# Reading a Nanobody Interface: Binding a Helical DUF1798 Protein

## The target and its site

The target is a DUF1798 family protein from Bacillales, and the sequence used here may be one domain of it.

Target sequence: MVNENSLLQMTELLLEYVEISDSRYKKAKELGEKGDFYNEVKPFADDVKSINDRWKEEAREWISIHKPRNLYSQQIESAAEHIEMVSIQAFFPETSRTRFINYVNSAVYVLKQLMILLSEEKKGT

The site lies mostly on helices, with Met1 and Asn3 in a loop beside them. It mixes three kinds of surface: acidic residues (Glu16, Glu19, Asp46, Asp47), a greasy strip (Met10, Leu13, Ile51) and polar groups such as Asn5, Ser6 and Gln9. Arg54 adds a positive charge.

The binder is a nanobody, numbered sequentially along its chain.

Starting binder sequence: QVQLQESGGGLVQAGGSLRLSCAASRSDVRFITMNWYRQPPGMQRELVATISRAGRTKYADSVKGRFTISRDRARNTVYLQMNSLKPEDTGVYYCNAIDIDYPRGENLEYWGQGTQVTVSS

Predicted complex (target, then binder):
């Protein structure tokens, strides 16, 4: 059984990480300065990955149980992939702006949709 | 098993400062949230400050601008710097941390034993 409080907390935390990634990318583009791999990129990406992997498993399980009409396991898998990508790509000015923004927007949409669904379940119970 | 140990409490005059520390017994546990709560005499425990794993902080209105939560990732320790202390800040201060029990996602909530802070007028 999936703990909805912990899933909500992980979803909120991933949204924070994506927003931090977006801000960091804007800084990288603005200054033309890439992130230091060992002091900045790897520690951040590892942080994100450790939550992202747990989140993907728990979110997929939650969807398999509750079968919501407007969120599917494939969207969770894609969002997890996009979250991992942006957590690394944010540090490099050579990252395509269009691609990066698309990954951020896609991840944010899924994260916010899941937060809404989890909040509706708690309210309805 | 993870244990939380608070330190740094004591008696201080109004307007003074204290720095609370909360050390986790394991440095390899990366909590999703670490919090400071306090329990004033005869009152319920209340949230004072929060720091997320991503580094975002939140504060109770009563302490904004006076208290600062921070963390040392290497030592797995969280701090509460308390400045401009008032008698109403008197209470037992508790460290709290939340982790997720993989693979089934239950919250693991840890509490320290508390440290007394007394602010005399």
């Amino acid at each position: 059984m999936v703990n909805e409080n912990s899933l909500l907390q992980m979803t909120e935390l991933l949204l924070e990480y994506v927003e931090i990634s977006d801000s960091r990318y804007k800084k990288a583009k603005e200054l033309g300065e890439k992130g230091d791999f060992y002091n900045e990129v790897k520690p951040f990406a590892d942080d994100v990955k450790s939550i992202n992997d747990r989140w993907k498993e728990e979110a997929r399980e939650w969807i398999s149980i509750h079968k919501p009409r407007n969120l599917y396991s494939q969207q969770i898998e894609s969002a997890a992939e996009h979250i991992e990508m942006v957590s690394i790509q944010a540090f490099f000015p050579e990252t395509s702006r269009t691609r990066f923004i698309n990954y951020v927007n896609s991840a944010v949409y899924v994260l916010k949709q899941l937060m809404i669904l989890l909040s509706e379940e708690k309210k309805g119970t | 098993q993870v244990q939380l140990q608070e330190s740094g409490g004591g008696l201080v005059q109004a307007g003074g400062s204290l720095r609370l520390s909360c050390a986790a017994s394991r440095s390899d546990v990366r909590f999703i949230t670490m919090n400071w709560y306090r329990q004033p005499p005869g009152m319920q425990r209340e949230l004072v400050a929060t720091i997320s794993r991503a580094g975002r902080t939140k504060y109770a209105d009563s302490v904004k601008g006076r208290f600062t939560i921070s963390r040392d990732r290497a030592r797995n320790t969280v701090y509460l710097q308390m400045n401009s202390l008032k008698p109403e800040d008197t209470g037992v201060y508790y460290c709290n941390a939340i982790d997720i029990d993989y693979p089934r996602g239950e919250n693991l909530e840890y509490w320290g034993q508390g440290t007394q802070v007394t602010v005399s007028s």

Its three loops share the work. In CDR1, Arg30 pairs with the target's Asp47 and Ile32 rests on Gln9 and Leu13. In CDR2, Ser52 hydrogen-bonds to Glu16, Arg53 reaches Leu13, Asp47, Ser50 and Ile51, Ala54 sits on Tyr17, and Arg56 pairs with Glu19. Framework Arg73 also pairs with Asp47. In CDR3, Ile100, Tyr102, Gly105 and Asn107 contact Ser6, Gln9, Met10 and Arg54. Structures and binding outcomes alike are computed from modeled complexes; none is measured.

## The far end of CDR3

What is modeled in the first mutant is Tyr102 to Gly, and it appears to enhance binding to the target. In the starting design, Tyr102 lies against the target's Arg54; Gly102 has no side chain to do so and makes no steady contact. Neighboring Asp101 now forms a salt bridge with Arg54, while Gly105 loses its backbone hydrogen bond to Ser6. A plausible reason for the gain is that an opposite charge suits Arg54 better than the tyrosine ring does. Gly102 joins the baseline.

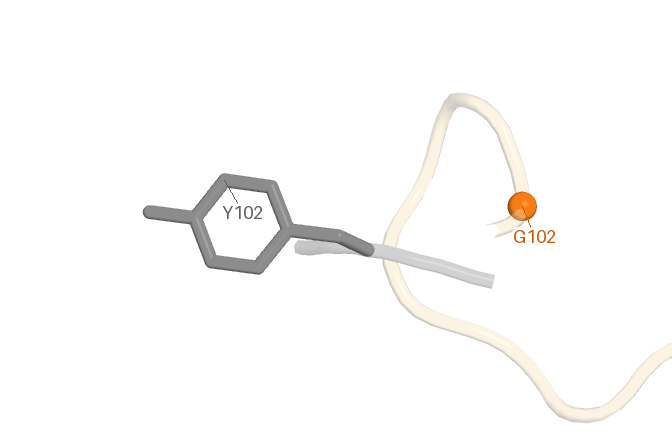
Tyr102 to Gly, with the old side chain in gray and the new residue in orange; no target residue is close enough to be drawn in blue. Only one of the repeated predictions is pictured each time, with dashes for its possible hydrogen bonds; the discussion ignores those that don't recur across predictions.

Arg104 to Gly, the next mutation, is predicted to be neutral for binding. Arg104 has no steady partner on the target, and Gly104 only brushes Met1. Removing a large, charged side chain that touches nothing probably costs little. The baseline keeps Arg104.

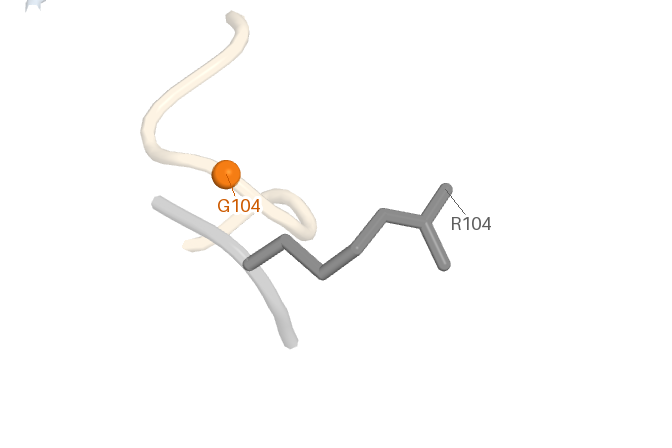
Arg104 to Gly, with no target residue close enough to be drawn.

In terms of binding the target, Asn107 to Ser presumably makes the binder superior to the running best. Asn107 packs against Ser6 and hydrogen-bonds to Gln9. The shorter Ser107 gives up the packing but keeps the bond to Gln9, and Gly105 gains backbone hydrogen bonds to Ser6 and Arg54. Serine is small yet still polar, which may be why the exchange works here. Ser107 is carried forward.

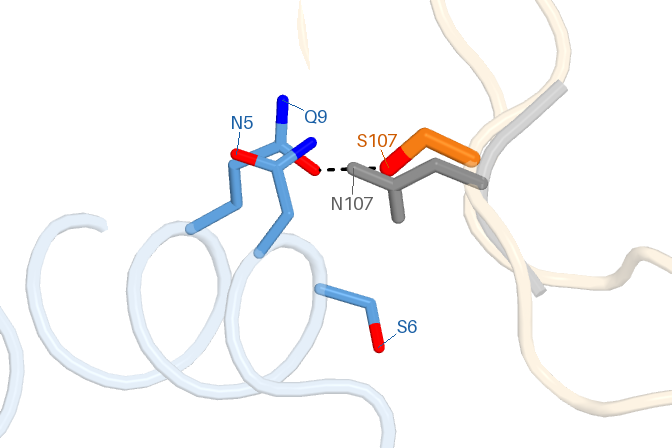
Asn107 to Ser, near target residues Asn5, Ser6 and Gln9.

## CDR2 meets the start of CDR3

In the Arg53 to Pro, Thr57 to Glu, Asp99 to Pro variant, the bond with the target is predicted to be stronger than in the running best. Arg53 starts with a salt bridge to Asp47, a hydrogen bond to Ser50 and packing on Leu13 and Ile51; Pro53 keeps only Leu13. Residue 57 makes no steady contact as either Thr or Glu. Residue 99 makes none as Asp, but Pro99 gains a backbone hydrogen bond to Gln9.

The binder also shifts on the target. Phe31 of CDR1 now packs on Asp47, Ser50 and Ile51, while Ile32 leaves Gln9 and Leu13, and Ile100 loses a backbone hydrogen bond to Arg54. The large aromatic ring of Phe31 may repay what Arg53 gives up, but this mutant alone cannot divide the credit among its three mutations. All three enter the baseline.

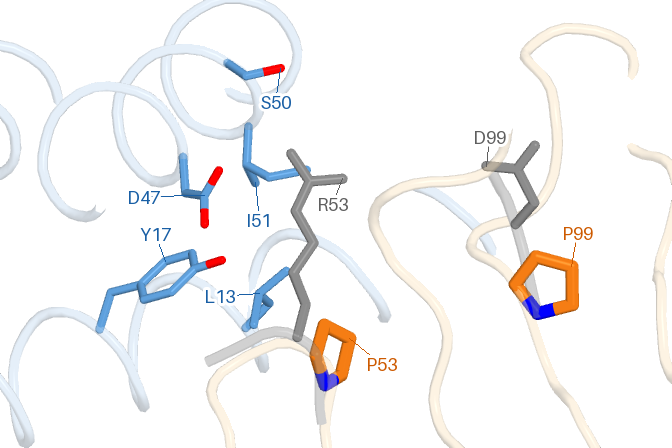
Arg53 to Pro and Asp99 to Pro, near target residues Leu13, Tyr17, Asp47, Ser50 and Ile51.

The next mutant returns to position 102. What is modeled in this case is Gly102 to Pro, and it appears to impair binding to the target. In the new baseline, Gly102 makes a backbone hydrogen bond to Asn3, and Pro102 has no steady contact. Nearby, Pro99 loses its backbone bond to Gln9. Asp101 trades its hydrogen bond to Asn5 and its backbone bond to Arg54 for a hydrogen bond to Ser6 and a salt bridge with Arg54. Proline is bulkier than glycine, and the loop may have little room for it. Gly102 stays.

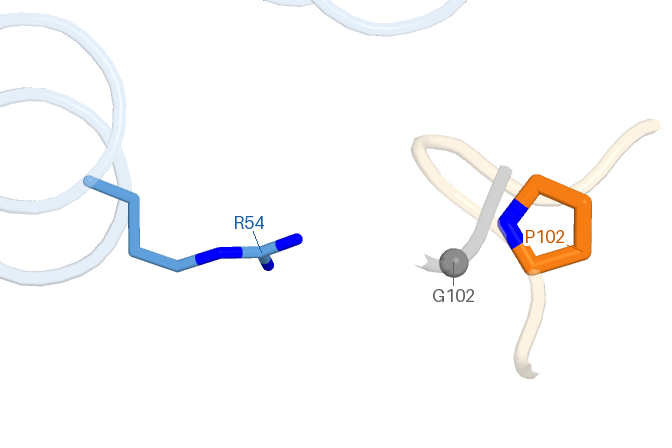
Gly102 to Pro, near target residue Arg54.

## Three loops at once

Arg30 to Ser, Ile100 to Leu and Gly105 to Leu, made together, are predicted to be highly unfavorable for binding. In the baseline, Arg30 pairs with Asp47, Ile100 packs on Ser6, Gln9 and Met10, and Gly105 grazes Asn3. The model of this mutant is too uncertain to read new contacts from. Serine carries no charge to offer Asp47, which may contribute, but the three effects cannot be separated. The baseline is unchanged.

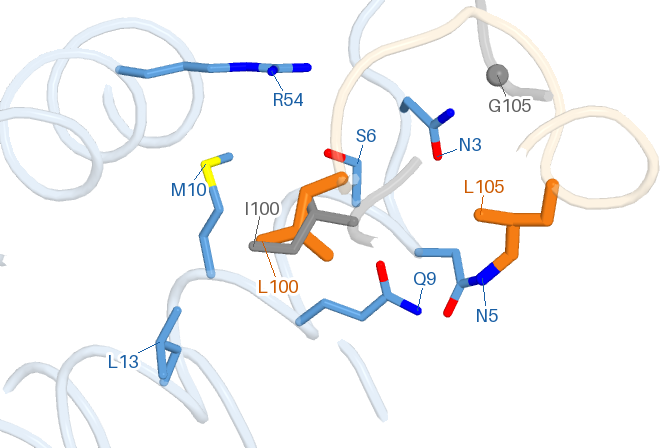
Ile100 to Leu and Gly105 to Leu, near target residues Asn3, Asn5, Ser6, Gln9, Met10, Leu13 and Arg54.

In terms of binding the target, Pro53 to Arg presumably makes the binder far inferior to the running best. This restores the original residue alone, so it tests position 53 by itself. Arg53 still packs on Leu13 and recovers its contact and salt bridge with Asp47. Yet the binder shifts, and Phe31 loses Asp47, Ser50 and Ile51. Ile32 moves onto Gln9 and Met10, and Ala54 onto Glu16. Asp47 already has Arg30 and Arg73 as positive partners in the baseline, so a third may add little to offset the lost aromatic packing. Pro53 stays.

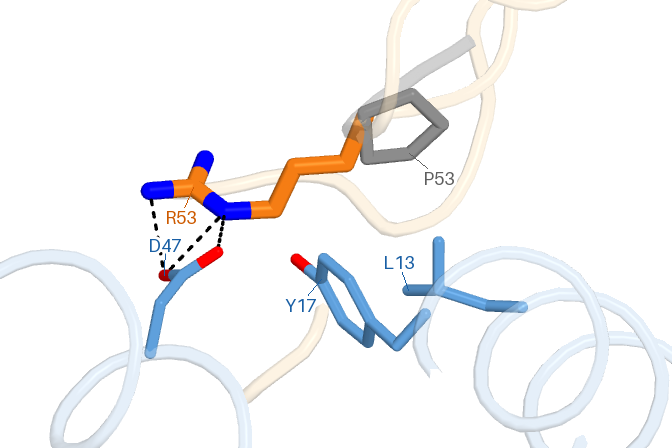
Pro53 to Arg, near target residues Leu13, Tyr17 and Asp47.

In the Val29 to Phe variant, the bond with the target is predicted to be about as strong as in the running best. Residue 29, in CDR1, has no steady target contact with either side chain, which fits the flat result. Val29 remains in the baseline.

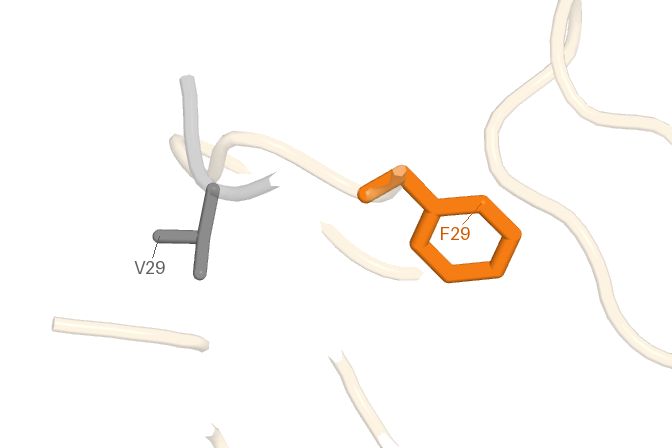
Val29 to Phe, with no target residue close enough to be drawn.

What is modeled next is Phe31 to Met, Arg56 to His and Gly102 to Tyr together, and the set appears to impair binding to the target severely. Phe31 normally covers Asp47, Ser50 and Ile51; Arg56 packs on Glu16 and pairs with Glu19; Gly102 bonds through its backbone to Asn3. No trustworthy pose emerges for the mutant, so its contacts cannot be compared. Methionine is greasy but not aromatic, a possible part of the loss, though no single mutation can be blamed. None is kept.

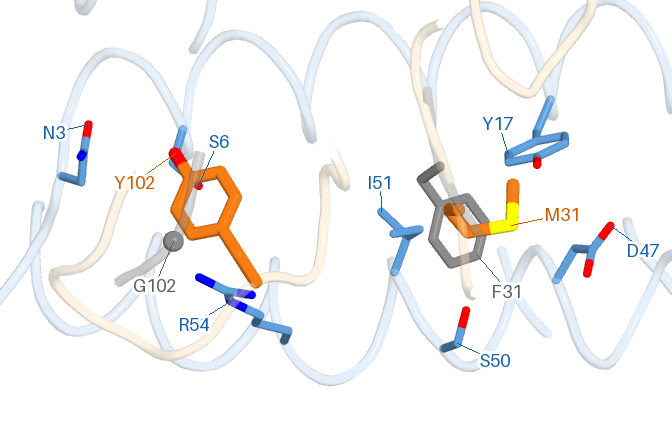
Phe31 to Met and Gly102 to Tyr, near target residues Asn3, Ser6, Tyr17, Asp47, Ser50, Ile51 and Arg54.

## From the base of CDR3 outward

Ile98 to Asn is predicted to be highly unfavorable for binding. Ile98 only grazes Gln9, and Asn98 has no steady contact, so the direct change is small. The wider one is not: Arg30 loses its salt bridge with Asp47, and Phe31 leaves Ser50 and Ile51 for Tyr17 and Phe44, while Pro53 packs on Glu16. Asparagine is polar where isoleucine is greasy, which may unsettle this part of the loop, but the contacts do not show how. Ile98 stays.

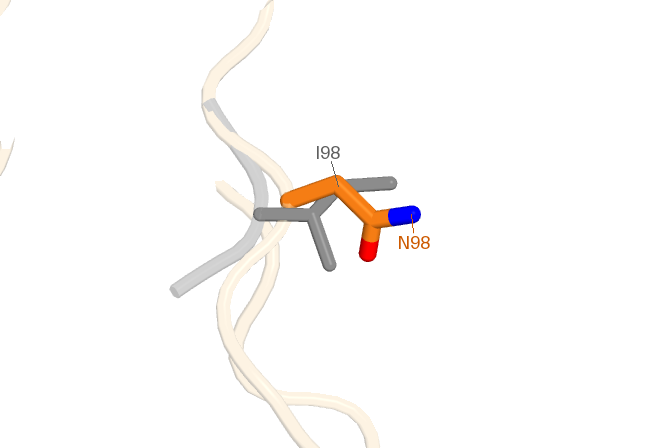
Ile98 to Asn, with no target residue close enough to be drawn.

In terms of binding the target, Ile98 to Asn, Gly102 to Pro and Arg104 to Thr together presumably make the binder far inferior to the running best. Asn98 again has no steady contact. Pro102 swaps the backbone bond to Asn3 for packing on Ser50, and Thr104 gains a backbone hydrogen bond to Arg54. Ala54 also gains one to Glu16, and Pro53 packs there. Still, Arg30 loses Asp47, and Phe31 leaves Asp47 and Ser50 for Phe44. The first two mutations are each predicted to be harmful alone, so the result is consistent with them; the share of Arg104 to Thr is unknown. The baseline stands.

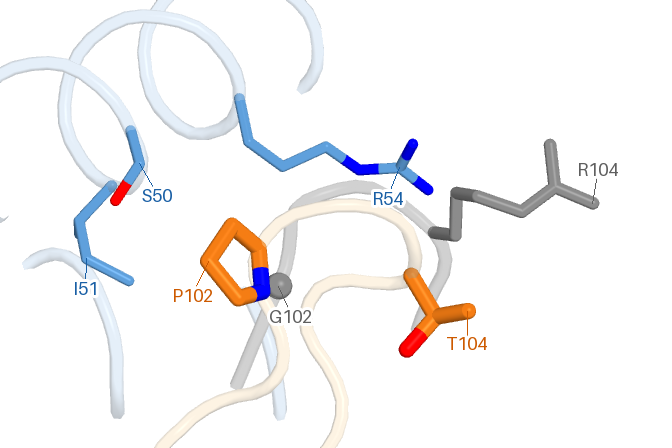
Gly102 to Pro and Arg104 to Thr, near target residues Ser50, Ile51 and Arg54.

In the Pro53 to Arg, Gly102 to Pro, Pro103 to Glu variant, the bond with the target is predicted to be far weaker than in the running best. Arg53 again packs on Leu13 and pairs with Asp47, and again Phe31 loses Asp47, Ser50 and Ile51 as the binder shifts. Pro102 packs on Arg54 in place of Gly102's bond to Asn3. Pro103, which lightly touches Met1, Asn3, Arg54 and Glu58, gives way to a glutamate with no steady contact. Ile32 gains Gln9 and Met10, and Thr33 hydrogen-bonds to Gln9. The first two mutations are also predicted to be harmful alone, leaving the effect of Glu103 unresolved. The baseline does not change.

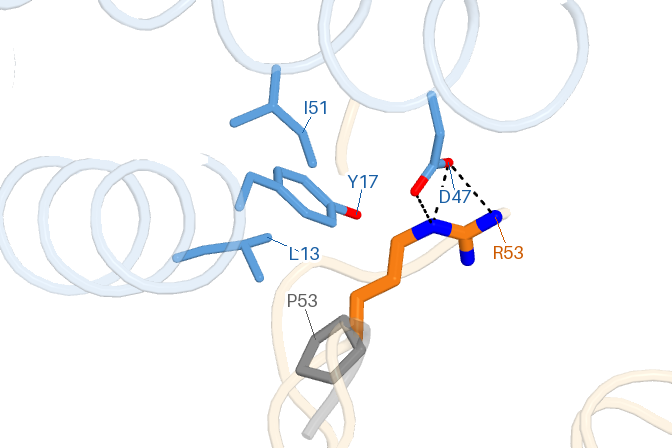
Pro53 to Arg, near target residues Leu13, Tyr17, Asp47 and Ile51.

What is modeled in the following mutant is Gly102 to Tyr, Arg104 to Ile and Gly105 to Glu, and the combination appears to impair binding to the target severely. None of the three new side chains finds a steady partner. Gly102's bond to Asn3 goes, as do Arg73's salt bridge with Asp47, Pro99's backbone bond to Gln9 and Asp101's hydrogen bond to Asn5; Ile100 gains only Leu13. Larger residues in place of two glycines may crowd the loop, but the mutations are not separated. All three are dropped.

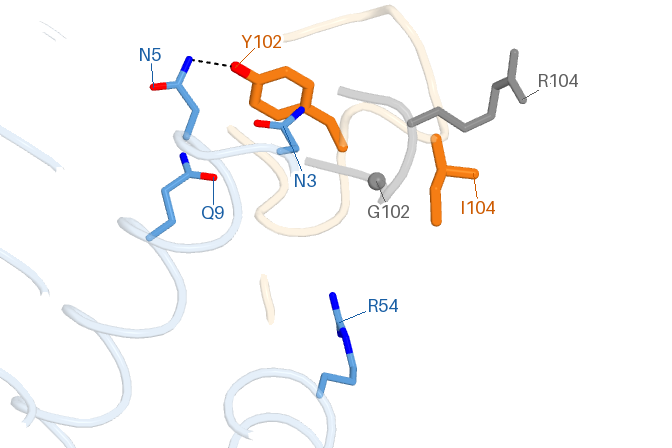
Gly102 to Tyr and Arg104 to Ile, near target residues Asn3, Asn5, Gln9 and Arg54.

## All three loops again

Phe31 to Leu, Ser52 to Asp and Ser107 to Arg, taken together, are predicted to be highly unfavorable for binding. Leu31 loses Phe31's packing on Asp47, Ser50 and Ile51. Asp52 loses Ser52's hydrogen bond to Glu16, and residue 107 has no steady contact before or after. Arg56 moves its salt bridge from Glu19 to Glu16, Ala54 leaves Tyr17, Arg73 packs on Phe44 and Asp101 on Gln9. Asp52 and Glu16 are both negative, so repulsion is one likely factor among several. The baseline holds.

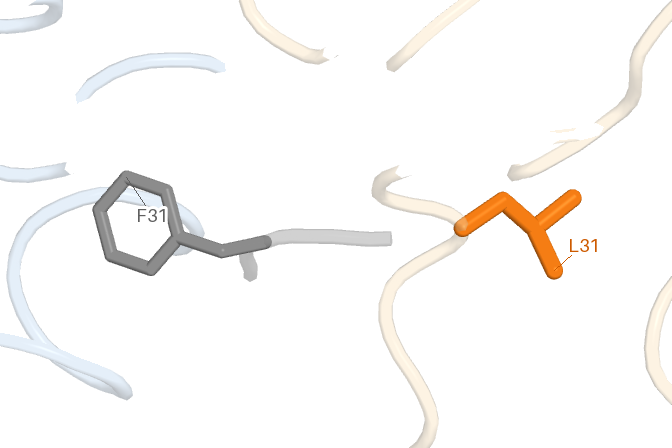
Phe31 to Leu, with no target residue close enough to be drawn.

In terms of binding the target, Asp101 to Arg, Pro103 to Asp and Ser107 to Gly presumably make the binder far inferior to the running best. Asp101 is a hub in the baseline: it hydrogen-bonds to Asn5, packs on Ser6 and makes backbone hydrogen bonds to Gln9 and Arg54. Pro103 adds light contacts, and Ser107 none that are steady. The mutant has no dependable pose to compare. Arg101 would bring positive charge near the target's Arg54, a plausible problem, though the mutations are not tested apart. None is adopted.

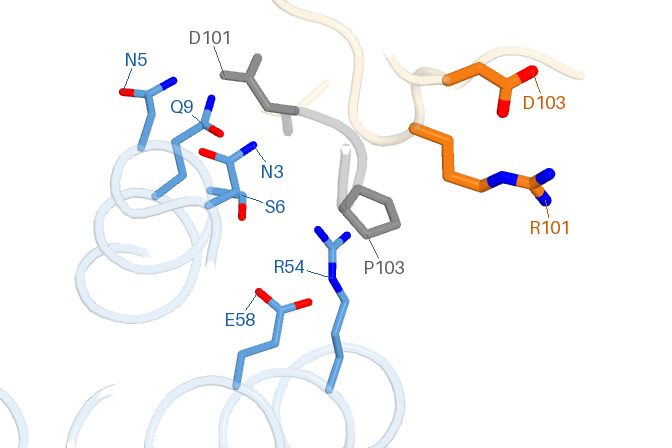
Asp101 to Arg and Pro103 to Asp, near target residues Asn3, Asn5, Ser6, Gln9, Arg54 and Glu58.

The best design overall is therefore the baseline set by the Arg53 to Pro, Thr57 to Glu, Asp99 to Pro mutant, which also carries Tyr102 to Gly and Asn107 to Ser. It is predicted to bind far better than the starting design, with moderate confidence in its modeled interface.

Final binder sequence: QVQLQESGGGLVQAGGSLRLSCAASRSDVRFITMNWYRQPPGMQRELVATISPAGREKYADSVKGRFTISRDRARNTVYLQMNSLKPEDTGVYYCNAIPIDGPRGESLEYWGQGTQVTVSS

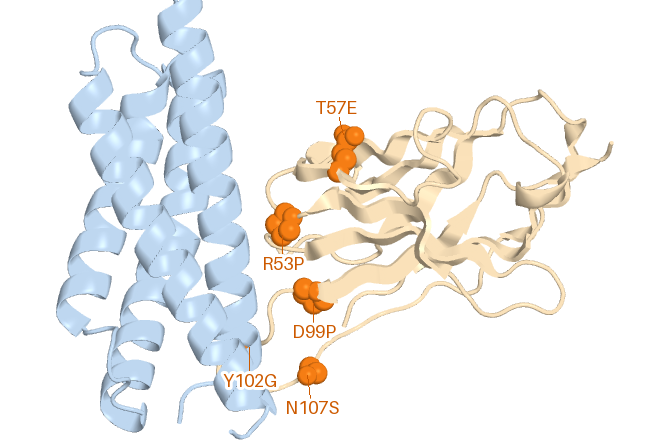
The whole final complex, with the target in pale blue, the binder in pale orange and the side chains that differ from the start as orange spheres.

## What this target wants from a binder

The predictions favor a broad, cooperative interface. Against the acidic patch, they favor positive side chains at Arg30 and Arg73 for Asp47, and at Arg56 for Glu16 and Glu19. Replacing Arg30 or Arg56 appears only in poor combinations, so their individual weight is uncertain. Ser52 suits Glu16 as a small polar partner, and an acid there is best avoided, with the same caution.

Position 53 gives a clearer lesson: proline is favored over arginine, even though arginine makes more contacts of its own. Its apparent value lies in the pose that lets Phe31 cover Asp47, Ser50 and Ile51. An aromatic residue looks right at 31, since Met and Leu both appear in much weaker mutants, though never alone.

In CDR3, the predictions favor glycine at 102 over tyrosine or proline, and a greasy residue at 98 over asparagine. They also favor keeping Ile100 against Ser6, Gln9 and Met10, and Asp101 near Asn5, Ser6 and Arg54, though both are tested only in combinations. Serine is preferred to asparagine at 107, while Pro99 and Glu57 arrive together with Pro53 and have no separate verdict. Val29 and Arg104 tolerate the single changes tried. The broadest warning is to judge a mutation by the whole interface: one new salt bridge is a poor bargain if the rest of the binder shifts to make it.